The target is Endonuclease III from Deinococcaceae: MARSPLPLSVQHPAPSSLPEISRRLAEQYLPLPPLPSVSREPLDGLIRTILSQQNVAPITRRQFEGLKAAYPRWEAALADGPDGIETTLRAAGGGLARVKAQAIWGTLNQLEEQRGELSLRDTRQLPDQAVRSLLEGLPGVGMKTASCVLLFDLARPAMPVDTHIDRISKRLELLPTQWNAVKVERWYDEVLPRQWQDRYTFHVSMIRHGQQTCRAQRPRCELCVLQDLCPSAGLVLEGSG

Our starting minibinder is: MNLREVKEKYDLKYIEVDGYNIYSWPYKDPFGDKAIAIAEKDGKFYFFDRDSPPYEFEDEEEAIDYFEAVVEEYKKYR

Modelled complex:
Amino acid sequence: MARSPLPLSVQHPAPSSLPEISRRLAEQYLPLPPLPSVSREPLDGLIRTILSQQNVAPITRRQFEGLKAAYPRWEAALADGPDGIETTLRAAGGGLARVKAQAIWGTLNQLEEQRGELSLRDTRQLPDQAVRSLLEGLPGVGMKTASCVLLFDLARPAMPVDTHIDRISKRLELLPTQWNAVKVERWYDEVLPRQWQDRYTFHVSMIRHGQQTCRAQRPRCELCVLQDLCPSAGLVLEGSG
Amino acid sequence: MNLREVKEKYDLKYIEVDGYNIYSWPYKDPFGDKAIAIAEKDGKFYFFDRDSPPYEFEDEEEAIDYFEAVVEEYKKYR
Repeated sequence: MARSPLPLSVQHPAPSSLPEISRRLAEQYLPLPPLPSVSREPLDGLIRTILSQQNVAPITRRQFEGLKAAYPRWEAALADGPDGIETTLRAAGGGLARVKAQAIWGTLNQLEEQRGELSLRDTRQLPDQAVRSLLEGLPGVGMKTASCVLLFDLARPAMPVDTHIDRISKRLELLPTQWNAVKVERWYDEVLPRQWQDRYTFHVSMIRHGQQTCRAQRPRCELCVLQDLCPSAGLVLEGSG
Repeated sequence: MNLREVKEKYDLKYIEVDGYNIYSWPYKDPFGDKAIAIAEKDGKFYFFDRDSPPYEFEDEEEAIDYFEAVVEEYKKYR
């Protein structure tokens, strides 16, 4: 059989404008990027990411704080079981309490069985792909969740793609509009510098751009720092006339 | 229309958090299980998009119009 298909970056090379796009977004939305830092406990970040499903930010925060108040150490949550975790989440008032409780308990149980401790901090010694495989092997943890934990909690150069990044990438015509989330993330993994700070800055600045300027509805193209590089801006600005 | 009517029209889930009165609309798209919300705090109105910082509106009707436009775009995922 033929070998794997060509890399996405060979089939669709990055436009020469991508470094300039990255630079402008960084200057506008994250001019003082942080240094890479591993979270005090990356397992907290993973659990927070599970809680974020079908939640907006204040609700995720309340559910997480509720768990930390009920379970000062995750060993207590594991011992209390999925029903106890569910009760705690329902008391905090978020959605999907049963599904999240099962995923959280299953994650804790699998980590205990595989590693003998409820922590992800000691994964700092493993290669990036080994850490990704560990995370993706946990219940309910797919590629995007693993990429978020890698980038935000483990200082690893992952490049998670969300709805904002997807929308902006396609409006800028950086990549084909028919590509799904997996292809978009894989392409960025191929074309962006592999340094954590470059990927963190691009990820955060793209999301801030999508929130503040290149919104899903009523994009503010008249304020867009990428206006002169964006094929879609002409249609929006002229069409409003 | 007001937030109470919007809650009923879209069967939104209500919760009070951090002084916000939040009316959330959960959905699932190819990128995962998500939510958007319209909210009120101290007489101001907000649109929340997942874990993102909110968009602030001074006017209830403007916030509702924006929320409805986003729901119309995203309802293909429900």

Every structure and binding outcome here comes from computation, with no experimental measurement behind it.

## Round 1: Position 73

We begin in the binder's second helix. Predicted effect on affinity, p.Glu73Ile: strongly detrimental. Glu73 only grazes the target's Gln217, and with isoleucine the binder cannot be placed reliably. So light a contact doesn't explain the drop. The starting design remains our baseline.

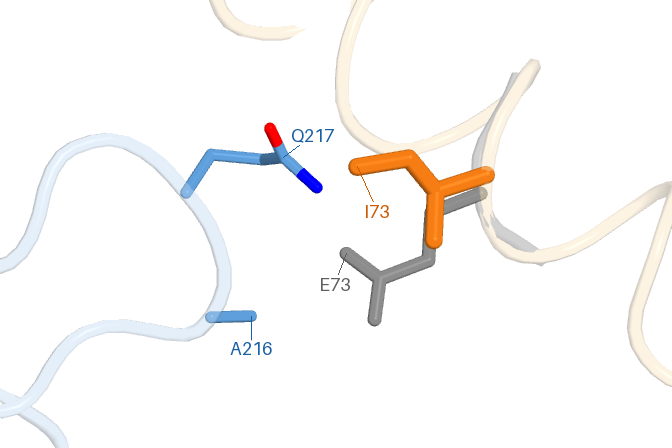
Here p.Glu73Ile is overlaid on the earlier pose, with the old side chain gray, the new one orange, and target residues Ala216 and Gln217 blue. These views use one predicted model apiece and draw its polar contacts as dashes; only those that persist from model to model count as bonds in the text.

## Round 2: Position 34

We evaluate p.Lys34Tyr, in strand 3, which hurts predicted binding badly. Lys34 hydrogen-bonds to the target's Thr163 but sits near its positive Lys144. Tyrosine removes that repulsion, yet merely rests against Thr163, and the binder's Pro26, Ala37 and Arg50 each lose an interaction. Perhaps the ring crowds the fit. We keep lysine.

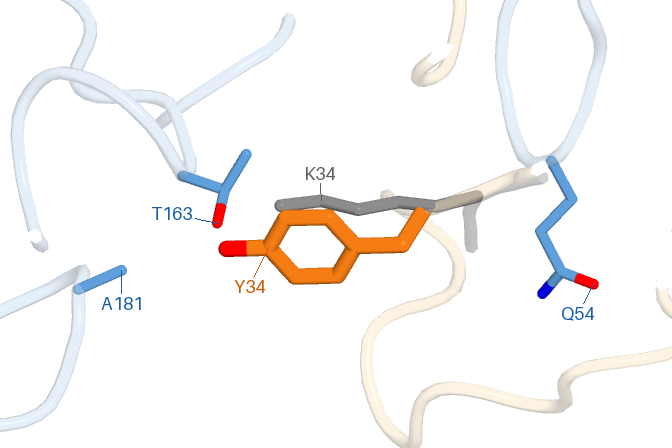
We see p.Lys34Tyr beside target residues Gln54, Thr163 and Ala181.

## Round 3: Position 37

The sequence containing p.Ala37Ile, also in strand 3, is predicted to bind far more loosely. Alanine nestles against the target's Val56, whereas isoleucine hardly meets it. The binder shifts, and its Ile15 and Ile22 lose packing, suggesting there is little room here. Alanine stays.

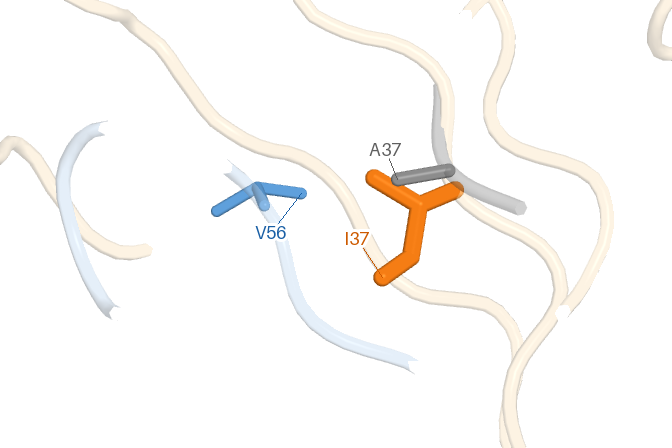
This is p.Ala37Ile with the target's Val56.

## Round 4: Positions 31 and 52

Expected effect on affinity, the loop edits p.Phe31Lys and p.Ser52Tyr: strongly detrimental. In the baseline, Phe31 lies against the target's Val161, Asp162, Asp166 and Ala181, while Ser52 hydrogen-bonds to its Gln211. The variant has no dependable bound arrangement, and we can't apportion the blame. Both edits are dropped.

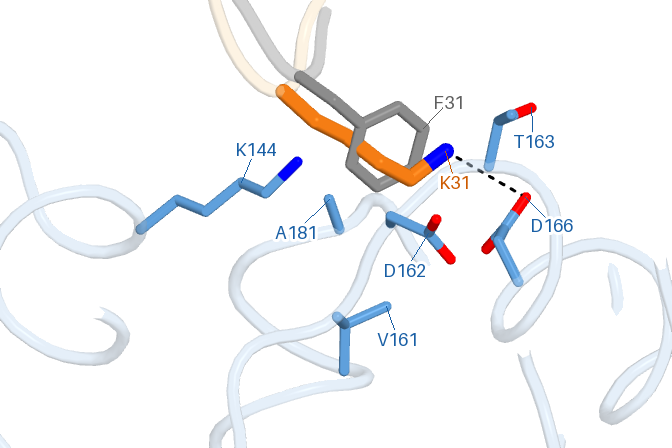
The p.Phe31Lys edit appears among target residues including Val161, Asp162, Asp166 and Ala181.

## Round 5: Position 17

Next we assess p.Val17Ile, in strand 1, which greatly weakens computed binding. Either side chain touches the target's Pro58 and Arg62, but the binder's Ile22 now loses contact with target residues Val56 and Ile59. The extra carbon may disturb nearby packing, so even a conservative edit can be costly. We retain valine.

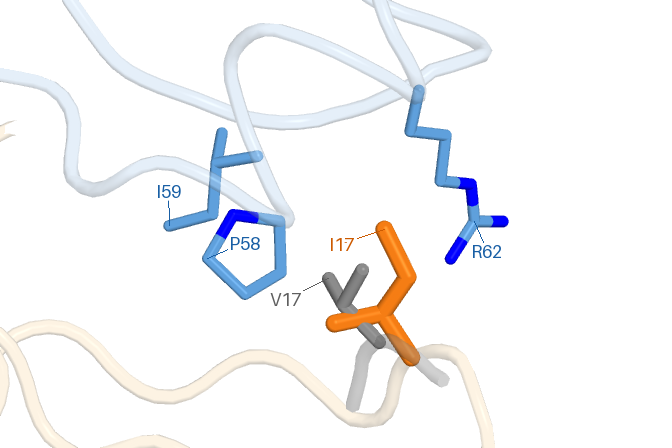
Here is p.Val17Ile with the target's Pro58, Ile59 and Arg62.

## Round 6: Position 15

The sequence containing p.Ile15Gln is predicted to bind about as tightly as the baseline. On strand 1, isoleucine contacts the target's Ile59 and Gly93. Glutamine keeps the Ile59 contact and hydrogen-bonds to the target backbone at Ala92 and Gly94. Those bonds may only repay the cost of stripping water from an amide. The baseline stands.

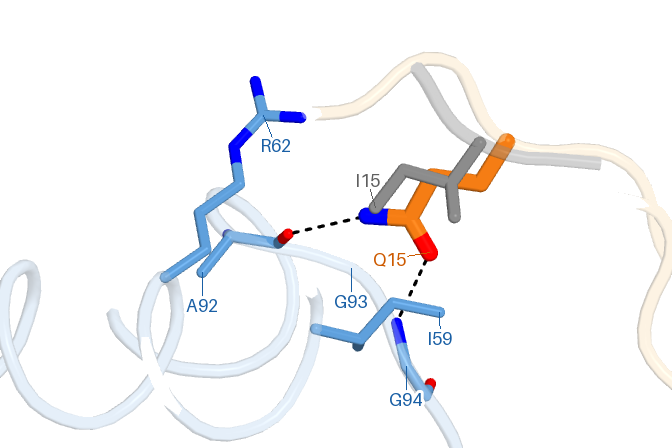
We see p.Ile15Gln near target residues Ile59, Ala92, Gly93 and Gly94.

## Round 7: Position 50

Predicted effect on affinity, p.Arg50Asn: beneficial. This loop arginine forms a salt bridge with the target's Asp162 and a hydrogen bond with its His164, but also approaches its Lys144. Asparagine keeps only the backbone-to-backbone hydrogen bond with target Ala57, while the binder's Glu73 gains contact with target Ala216. Relief from charge repulsion plausibly outweighs the lost bonds. This becomes the baseline.

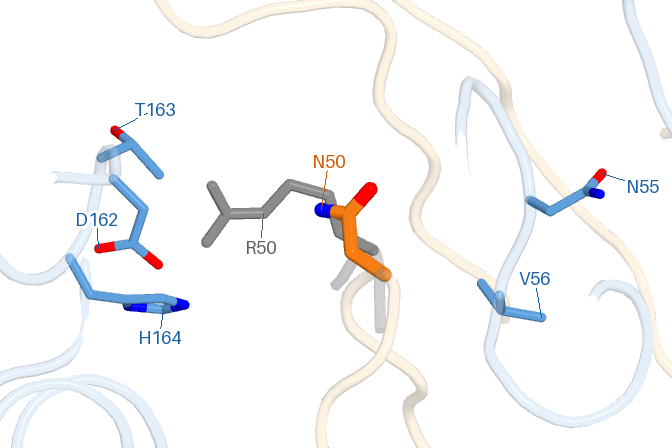
This is p.Arg50Asn with target residues including Asn55, Asp162 and His164.

## Round 8: Positions 31 and 66

We evaluate p.Phe31Leu with p.Tyr66Trp, which together hurt modelled binding severely. On the target, leucine keeps Val161 and Asp162 and adds Lys144, but loses Thr163, Asp166 and Ala181. In helix 2, tryptophan trades target Arg215 for Gln211 and Gln212. The salt bridge from binder Asp65 to target Arg218 also goes. Either edit could be responsible, and we keep neither.

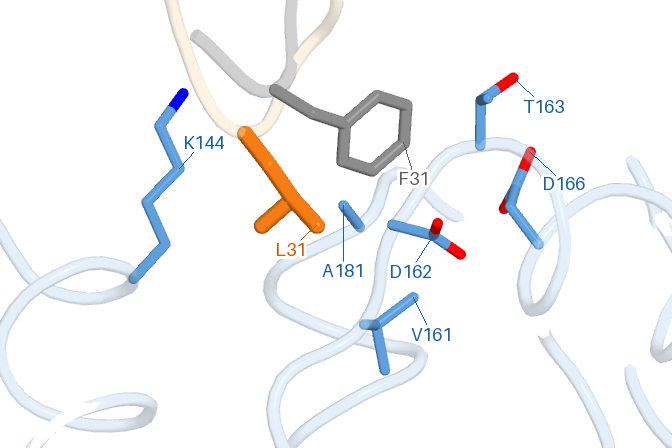
The p.Phe31Leu edit is drawn with target residues including Lys144, Val161 and Asp162.

## Round 9: Position 16

The sequence containing p.Glu16Arg, in strand 1, is expected to bind much more loosely. The backbone of Glu16 hydrogen-bonds to the target's Arg62. Arginine finds no lasting partner, and the binder docks differently. Placing a positive charge near Arg62 may be the trouble. We keep glutamate.

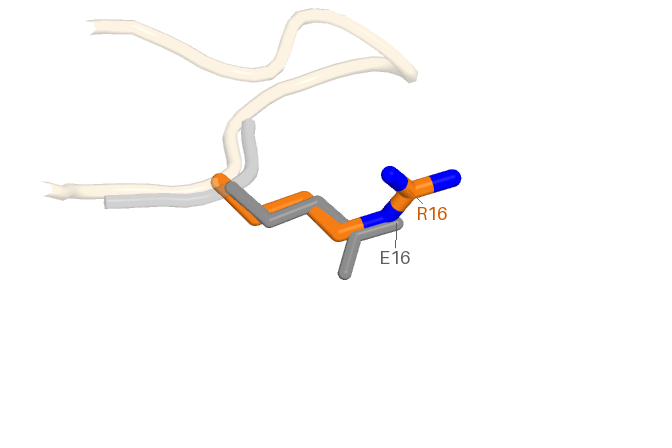
Here is p.Glu16Arg, with the old binder overlaid on the new pose and no target residue near enough to draw.

## Round 10: Position 31

Computed effect on affinity, p.Phe31Ile: detrimental. This time the loop position changes alone. Isoleucine reaches just the target's Lys144 and Asp162, giving up Val161, Thr163, Asp166 and Ala181. A compact, branched side chain apparently can't cover the surface that a flat ring does. Phenylalanine stays.

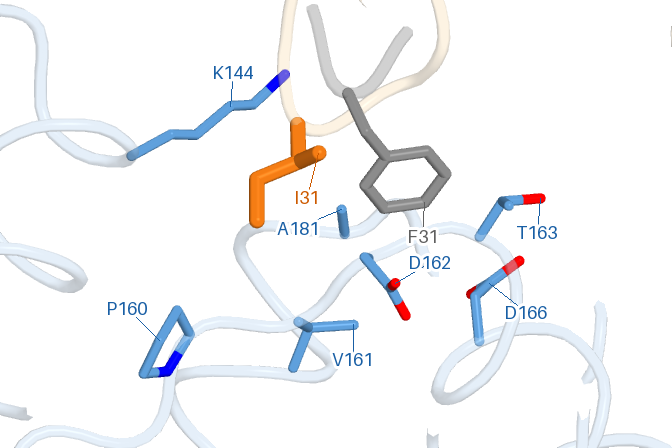
We see p.Phe31Ile among target residues including Lys144, Asp162 and Ala181.

## Round 11: Position 49

We assess p.Asp49Glu, in strand 4, which helps predicted binding. Aspartate both presses against the target's His164 and hydrogen-bonds to it. Glutamate retains just the bond, and binder Asp65 loses its salt bridge to target Arg218. Longer reach might ease the bond's geometry, but the contacts don't explain the gain. We carry Glu49 forward.

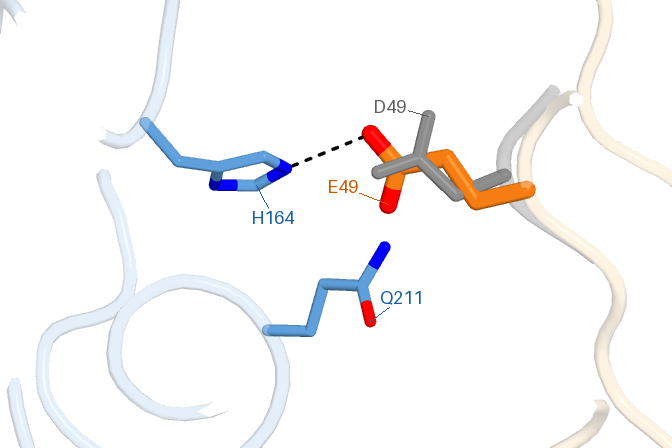
This is p.Asp49Glu beside the target's His164 and Gln211.

## Round 12: Position 15

The sequence containing p.Ile15Asp binds with roughly unchanged predicted tightness. Aspartate still touches the target's Ile59, though no longer its Gly93. As with glutamine, this strand position seems to tolerate a polar side chain. The baseline keeps isoleucine.

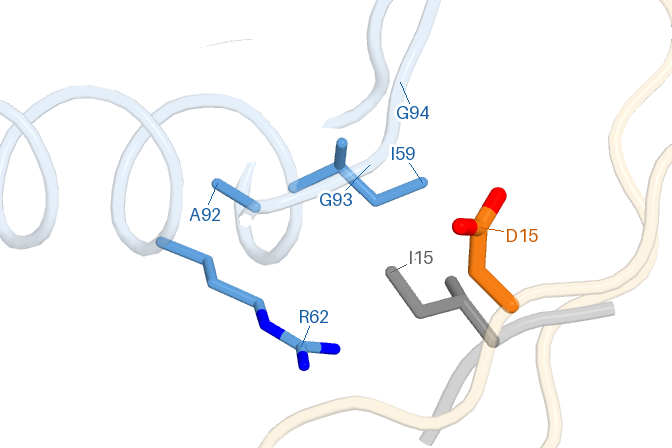
The p.Ile15Asp edit appears with target residues including Ile59, Arg62 and Gly93.

## Round 13: Positions 31 and 34

Predicted effect on affinity, p.Phe31Tyr with p.Lys34Tyr: strongly detrimental. Tyr31 has no stable hold on the patch that phenylalanine covers. Tyr34 leans on the target's Thr163, replacing the charge near its Lys144. The binder shifts, and its Ile22, Pro26 and Asp33 lose packing. Since p.Lys34Tyr fares badly alone, we can't single out the hydroxyl at position 31. Neither edit is kept.

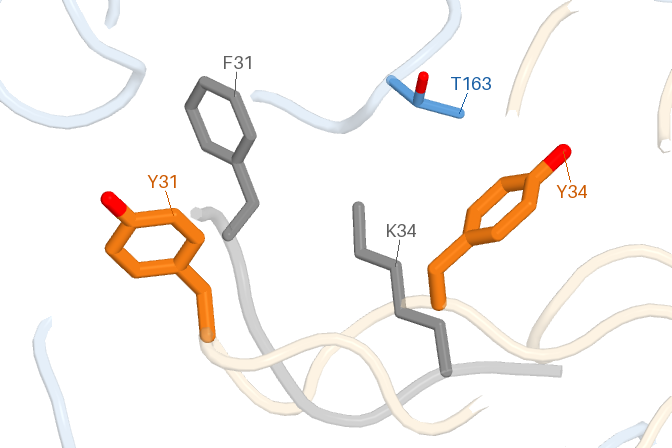
Here are p.Phe31Tyr and p.Lys34Tyr with target Thr163, the old binder overlaid on the new pose.

## Round 14: Positions 49 and 55

We evaluate p.Glu49Tyr with p.Tyr55Arg, which sharply weaken predicted binding. In the baseline, Glu49 hydrogen-bonds to the target's His164, while Tyr55, in strand 5, has no consistent partner. The variant yields no trustworthy placement. Removing an acid and adding a base may suit this arginine-bearing surface poorly, though the effects aren't separable. The baseline is unchanged.

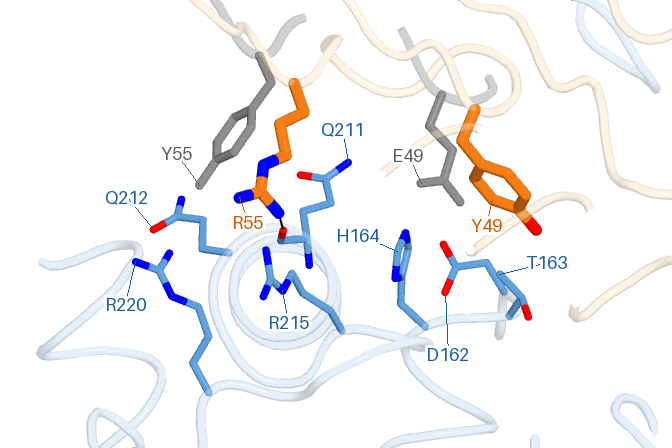
We see p.Glu49Tyr and p.Tyr55Arg with target residues including His164, Gln211, Arg215 and Arg220.

## Round 15: Positions 18 and 74

The sequence containing p.Asp18Glu and p.Tyr74His is predicted to bind more tightly. In its loop, Glu18 preserves aspartate's salt bridge to the target's Arg61 and adds packing against its Pro58. In helix 2, Tyr74 only brushes target His164, and histidine makes no persistent contact. The binder's Asp33 also gains a hydrogen bond to target Gln54. Either edit might supply the benefit, and we keep both.

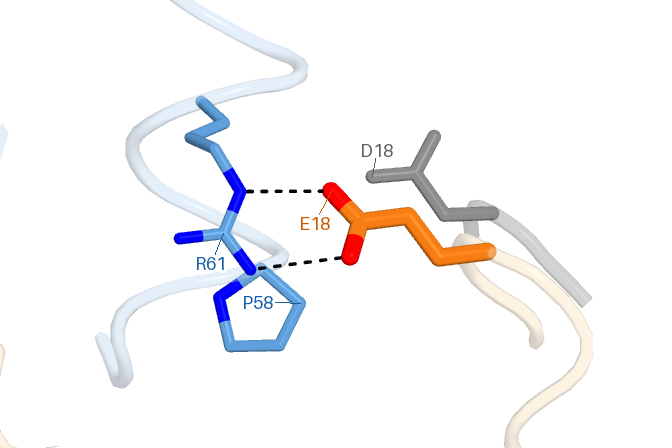
This is p.Asp18Glu beside the target's Pro58 and Arg61.

## What the target wants

Our best design combines p.Asp18Glu, p.Asp49Glu, p.Arg50Asn and p.Tyr74His. Its interface is confidently modelled, and its predicted binding is far better than the starting design's.

Its sequence is: MNLREVKEKYDLKYIEVEGYNIYSWPYKDPFGDKAIAIAEKDGKFYFFENDSPPYEFEDEEEAIDYFEAVVEEHKKYR

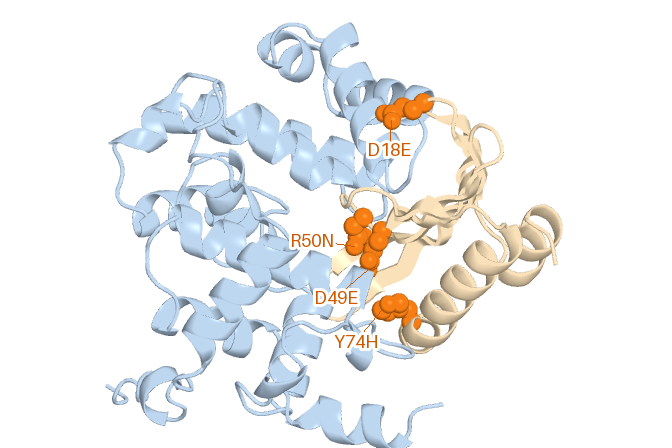
The whole complex shows the target in pale blue, the binder in pale orange, and side chains changed from the start as orange spheres.

The predictions favor a close fit along the target's Gln53 to Arg62. The binder's Glu16, Asp33 and Asn50 supply backbone hydrogen bonds, while its Val17, Ile22, Ala35, Ala37 and Phe48 supply nonpolar packing. Valine at 17 and alanine at 37 seem to leave little spare room, whereas position 15 accepts polar replacements.

For the target patch around Val161 and Ala181, they favor phenylalanine at binder position 31, although only isoleucine is compared with it in isolation. They also favor neutral asparagine at 50 and glutamate at 49, facing target His164 and Gln211. Glutamate at 18, facing target Arg61, is supported only together with histidine at 74. The binder's Tyr55, Tyr66, Ala69 and Glu73 complete the interface around target Arg215 to Gln217.

On the binder, then, the predictions argue against extra bulk at 17 or 37, tyrosine at 34, charge reversal at 16, and isoleucine in place of glutamate at 73.